Designing a minibinder against an Agrobacterium helix-turn-helix protein

The site on this Agrobacterium helix-turn-helix domain-containing protein posed a mixed chemical problem. A helix and its neighboring loops presented nonpolar side chains and a tyrosine among arginines, a lysine and exposed backbone, so a binder had to cover greasy surface while accommodating polar groups.

The target sequence: MMSDGSHDILGMLREIEAHYRAKGASSPQNEIADALGVNQSAVSKWLTKKVRPDRHAVKIMALYYQTTGNAVRLPLVQDRLPAEIKTLVEIARELGTDERASVVDYASSLLSKGS

The starting 94-residue minibinder: SREKLMKLAETTIKLLEILKRKAKDKKAKEDLQALINVAKLIPKNPNLRKQRLTFESIIEMIKDIAEKEGLLPIFEEYEKEMMKLIKEIYPPLD

Folding the sequences together gives this model.
Amino acid sequence: MMSDGSHDILGMLREIEAHYRAKGASSPQNEIADALGVNQSAVSKWLTKKVRPDRHAVKIMALYYQTTGNAVRLPLVQDRLPAEIKTLVEIARELGTDERASVVDYASSLLSKGS
Amino acid sequence: SREKLMKLAETTIKLLEILKRKAKDKKAKEDLQALINVAKLIPKNPNLRKQRLTFESIIEMIKDIAEKEGLLPIFEEYEKEMMKLIKEIYPPLD
């Protein structure tokens, strides 16, 4: 299953692609590439899940609104977290299950020590 | 009201233009321009829920860009007014 952020962006890209196809574009992926200022191969790699499009998220969301008129989806509440907490989340995503359990155990011990 | 909606859009665009001028990174400038273009279109959408969701989403993206460019204090100058207007324009979600 794709991560929340990558899934939302790819869904927007597929809807943009469908929009260009419905308007008769011979190469919807070239239309997307031109609009975003990237190579068509980059768009192809995003849609086949070979490369994540996160670096272009803002421009993709803007293009999605411009082409479809659909609302830009609100990021999850987690995006409003303090920077330290965001950093912890990103680190935890790179850890294995046993490693995450160890981090949780350590954090729990800190809570007990502060009481 | 329509007046508060236009004020929200104008306030958001003003913030975006200031950030675009001050940002150093070319990608950041391009992203900010894309958000200006979206902000100009939001008042034309008749769906109030879509308006609110889009404003909240672009405000979050503005904050992220401002933080990465070292311009967060400028974003914070505008944040209270934007959030106040959103609350005044749109009813609370249940």

All structures here, and the effects of every substitution, were computed rather than measured. At the start, binder helix 2 lay along the target from Arg55 to Gln66, while helix 3 reached the target's Ala71 to Leu74 loop. A script chose the substitutions, making each variant from the current lead, the best design so far.

L35F enlarged a helix 2 leucine that rested against target Val58. There was reason to expect much weaker binding, and leucine stayed. No reliable binding arrangement emerged, but the rigid ring may have been too large for the space.

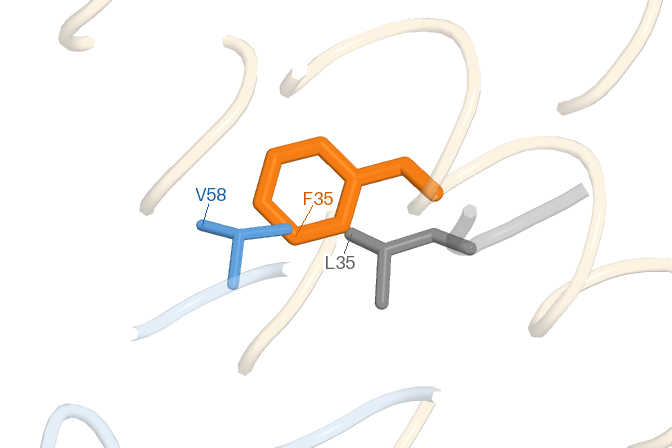
L35F beside target Val58, with the old side chain gray, the new one orange and the target's residues blue. These views use one predicted model apiece and draw its polar contacts as dashes; a bond that most other predictions lack is treated as absent in the text.

V38E and L53F changed a helix 2 valine lying on target Ala62 and Tyr65 and a helix 3 leucine grazing target Val72. Judged against the current lead, the variant's predicted hold was far looser. It could not be placed with confidence. Burying a carboxylate is costly, though the phenylalanine could also have been responsible.

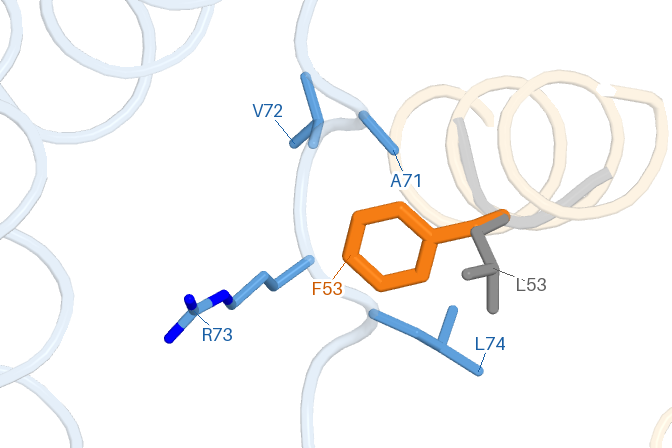
L53F laid onto the earlier design's pose, near target Ala71 through Leu74.

Consider K50G with M61N, both in helix 3, where the lysine touched target Ala71 and the methionine touched the target's Val58 and its own Met61. The pair hurt predicted binding and left the complex uncertain. Both removed nonpolar surface, and glycine tends to destabilize helices, so either could have contributed.

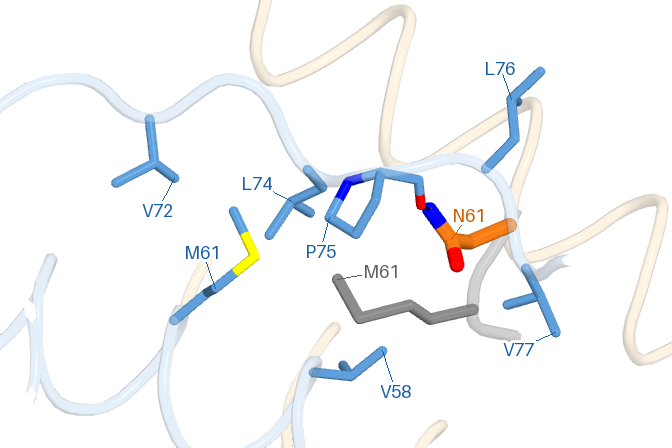
M61N with target residues including Val58, Met61 and Leu74.

K27Y came with P73K. Binder Lys27, in helix 2, lay against target Arg55 and hydrogen bonded to its backbone, while binder Pro73, in helix 4, had no lasting target contact. There was reason to expect stronger binding, and this variant became the current lead. Its Tyr27 kept the packing without the hydrogen bond, and its Lys73 found no steady partner. An aromatic ring pairs well with arginine, but removing a proline might also have steadied helix 4, so neither earned sole credit.

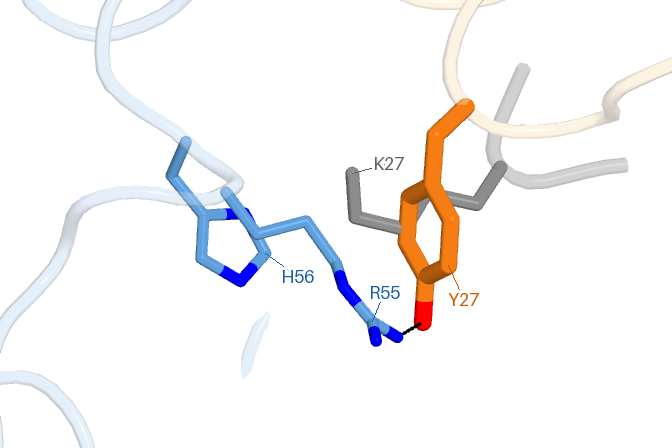
K27Y beside target Arg55 and His56.

V38W and S57T replaced the valine on target Ala62 and Tyr65 and a helix 3 serine, now hydrogen bonded to the backbone of target Val72. Against the current lead, the modelled grip was far looser. No dependable complex formed, perhaps because added bulk crowded one or both sites.

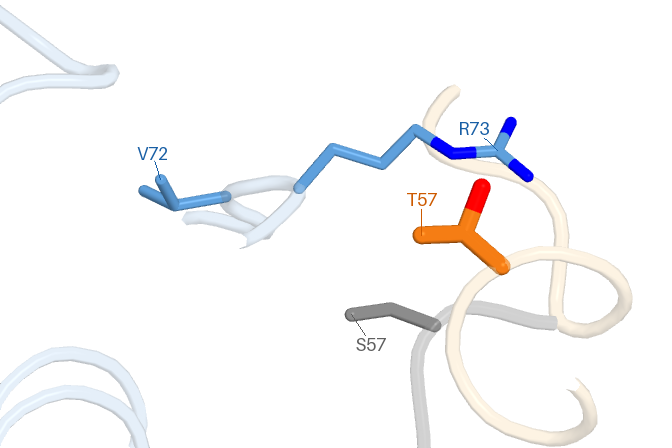
S57T laid onto the earlier design's pose, beside target Val72 and Arg73.

Take V38W alone, at that same contact with target Ala62 and Tyr65. It badly hurt predicted binding, with no convincing placement. Tryptophan was therefore enough to cause a large loss without the threonine, probably because its indole held the two helices apart.

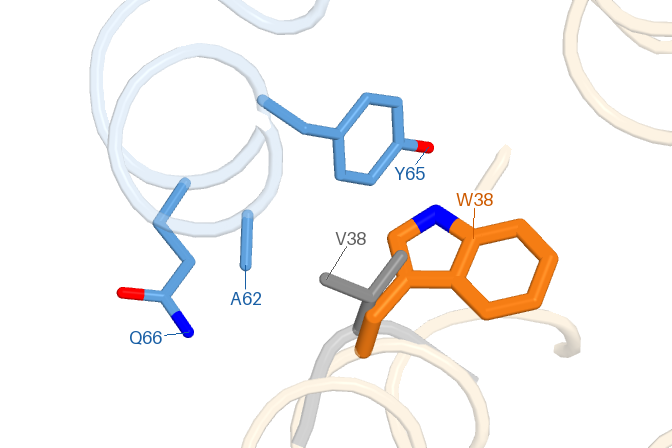
V38W laid onto the earlier design's pose, against target Ala62, Tyr65 and Gln66.

D31V made a helix 2 aspartate on target Val58 nonpolar. There was reason to expect much weaker binding, and the binding geometry was unresolved. Contact with a valine did not explain this. Possibly the negative charge had complemented nearby target Arg55 and Lys59.

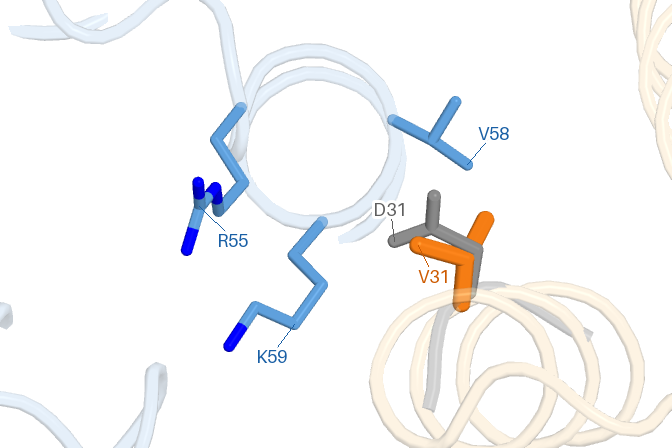
D31V laid onto the earlier design's pose, among target Arg55, Val58 and Lys59.

E60D shortened a helix 3 glutamate that had no persistent target contact. Compared with the current lead, the predicted hold was neither firmer nor looser, so glutamate stayed. The binder shifted, bringing its Asp60 against target Val77 and Arg80, its Leu48 against target Tyr65 and Gly69, and its Leu53 against target Val72. Meanwhile, binder Ile42 left target Tyr65 and binder Asn45 lost its hydrogen bonds. The gains and losses apparently cancelled.

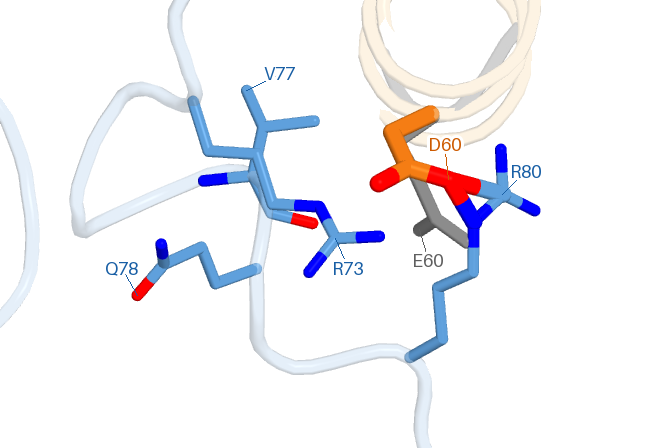
E60D with the old binder laid onto the new pose, near target Arg73, Val77, Gln78 and Arg80.

Now consider N45H, in a binder loop, where asparagine hydrogen bonded to target Tyr65 and the backbone of target Gly69. It left predicted binding about unchanged and was not kept. Histidine only brushed Gly69, and binder Ile42 and Lys50 lost contacts. However, binder Leu48 settled on target Tyr65 and Gly69, and binder Gln51 bonded to that glycine's backbone, which plausibly compensated.

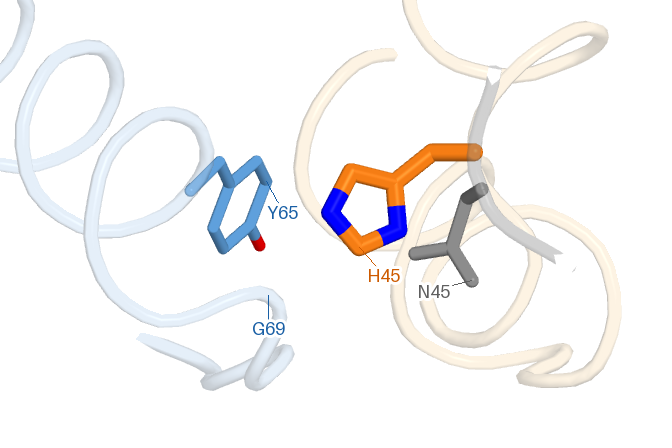
N45H beside target Tyr65 and Gly69.

V38W was paired with L53I, changing the valine on target Ala62 and Tyr65 and a leucine that now skimmed target Ala71. Much weaker binding was to be expected. The complex was poorly defined, and the tryptophan could account for the loss by itself.

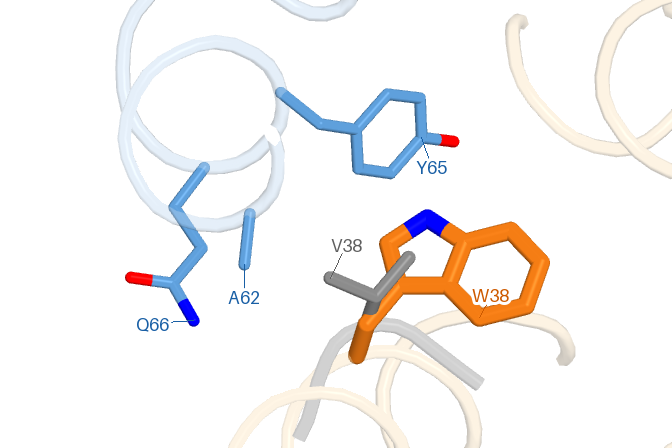
V38W from the paired variant, laid onto the earlier design's pose near target Ala62, Tyr65 and Gln66.

V38Y put a different aromatic residue where valine met target Ala62 and Tyr65. Judged against the current lead, the computed hold was far looser. Again no trustworthy arrangement appeared, suggesting too little room for even a single ring.

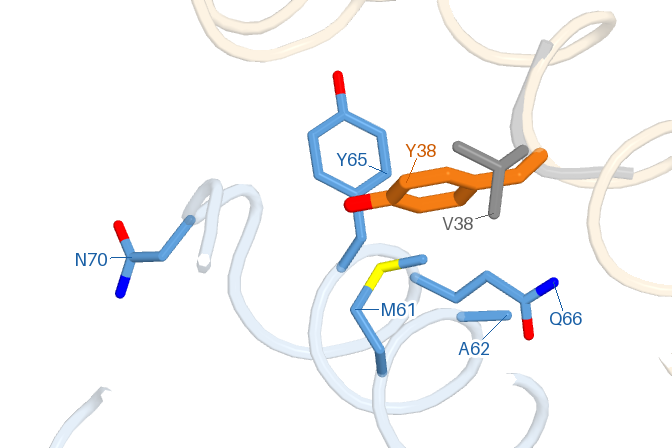
V38Y laid onto the earlier design's pose, with target residues including Ala62, Tyr65 and Gln66.

Take D31R, which reversed the charge of the aspartate on target Val58. It severely hurt predicted binding, leaving no clear docking position. Repulsion from target Arg55 and Lys59 was plausible. Since neutral valine also fared poorly, the simplest inference was that the acid itself mattered.

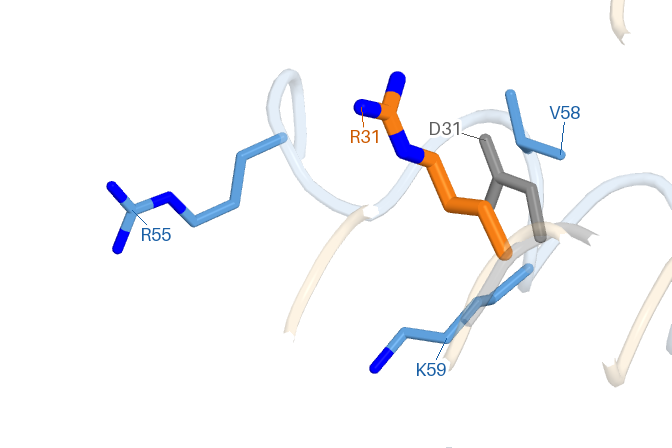
D31R among target Arg55, Val58 and Lys59.

E60I made the helix 3 glutamate, still without a steady target partner, hydrophobic. There was reason to expect neither stronger nor weaker binding, and the current lead stood. Isoleucine reached target Leu74 and Val77, and the contacts did not explain why this brought no gain.

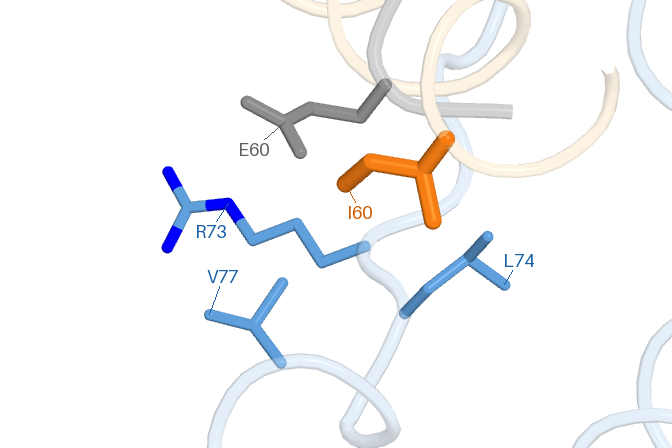
E60I near target Arg73, Leu74 and Val77.

K50V and L53I changed neighboring turns of helix 3, where the lysine hydrogen bonded to target Asn70 and the leucine grazed target Ala71. Against the current lead, the predicted hold was firmer, and both were carried forward. Both new side chains packed against Ala71, and the isoleucine also met target Arg73. Binder Thr54 and Ser57 gained packing on target Val72, with the threonine bonding to its backbone. Compact branched side chains may have seated the helix better on this loop, though neither was tested alone.

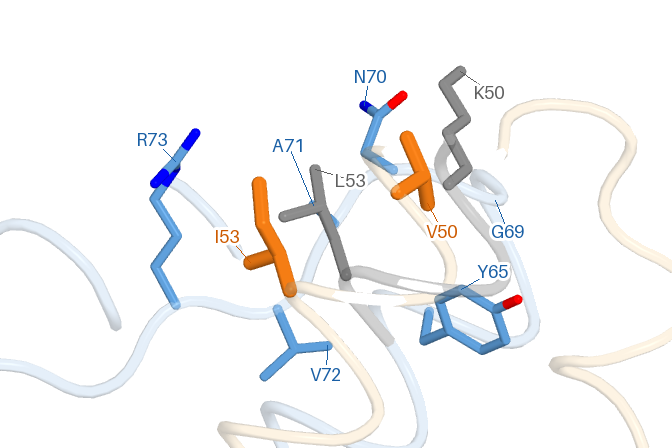
K50V and L53I beside target Tyr65 and Gly69 through Arg73.

Consider A34L with I53N. The helix 2 alanine lightly touched target Lys59 and Ala62, and the isoleucine lay on target Ala71 and Arg73. Together the substitutions greatly hurt predicted binding, and no reliable complex remained. Leucine may have crowded the target helix, asparagine may have spoiled nonpolar packing, or both.

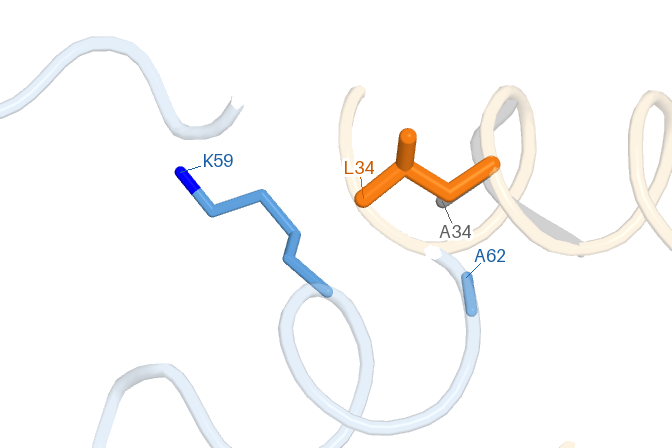
A34L laid onto the earlier design's pose, beside target Lys59 and Ala62.

S57W replaced the helix 3 serine that touched target Val72 and bonded to its backbone. There was reason to expect stronger binding, and the variant became the current lead. Tryptophan spanned target Met61, Ala62, Val72 and Leu74, bridging helix and loop. The serine's hydrogen bond disappeared, binder Thr54 lost its contacts with target Val72, and binder Met61 left target Val58. Burying a broad nonpolar patch apparently outweighed those losses.

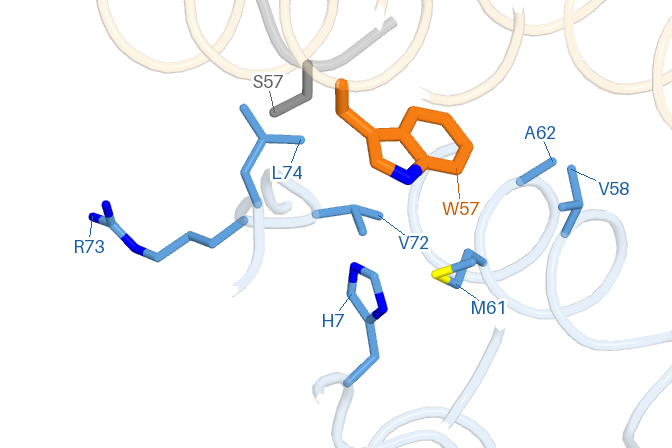
S57W among target residues including Met61, Ala62, Val72 and Leu74.

V38W was then made in this new background, where the valine still rested on target Ala62 and Tyr65. Relative to the current lead, the modelled hold was far looser, with no credible placement. The changes in helix 3 had seemingly opened no room here.

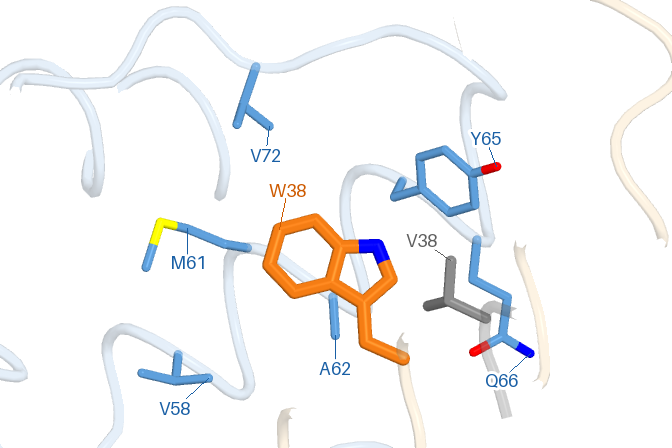
V38W with target residues including Ala62, Tyr65 and Gln66.

Take W57Q, which replaced the indole covering target Met61, Ala62, Val72 and Leu74. It hurt predicted binding, so tryptophan stayed. Of those partners glutamine kept only Leu74, adding a hydrogen bond to its backbone. The binder shifted: its Glu56 formed a salt bridge with target Arg73, its Glu60 met target Val77, and its Val50 moved from target Ala71 to Asn70. Binder Tyr27 and Ala34 left target Arg55 and Lys59. The new contacts probably could not repay the lost nonpolar burial.

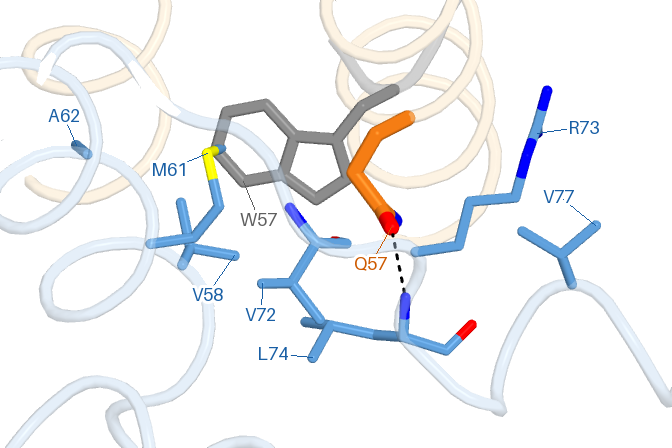
W57Q among target residues including Met61, Ala62, Val72 and Leu74.

The best design overall carried K27Y, K50V, L53I, S57W and P73K, and was predicted to bind far better than the start.

Its sequence: SREKLMKLAETTIKLLEILKRKAKDKYAKEDLQALINVAKLIPKNPNLRVQRITFEWIIEMIKDIAEKEGLLKIFEEYEKEMMKLIKEIYPPLD

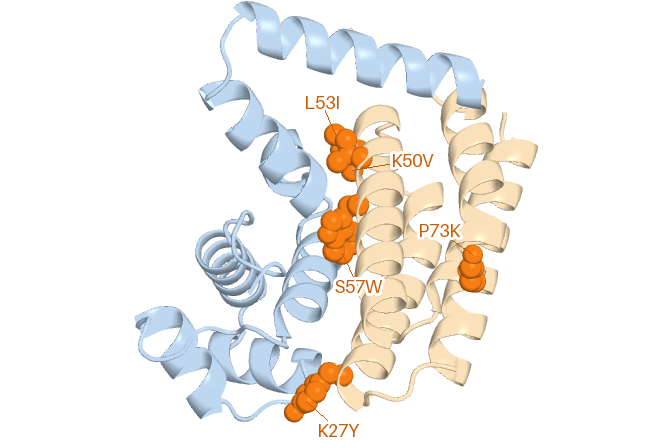
The whole final complex, with the target pale blue, the binder pale orange and side chains that differ from the start as orange spheres.

On binder helix 3, the predictions favored a large aromatic residue at 57, covering the patch between the target's helix and loop, and compact hydrophobic residues at 50 and 53, supported as a pair, against target Ala71. On helix 2, they favored an acid at 31, leucine at 35 and a small nonpolar valine at 38. Binder Tyr27 on target Arg55 was favored together with P73K, while binder Glu30, never varied, paired with target Lys59. Binder positions 45 and 60 made polar contacts in the final model but tolerated the substitutions tried. The predictions argued against aromatic bulk at binder positions 35 and 38, losing the acid at 31, and trading the ring at 57 for a smaller polar side chain.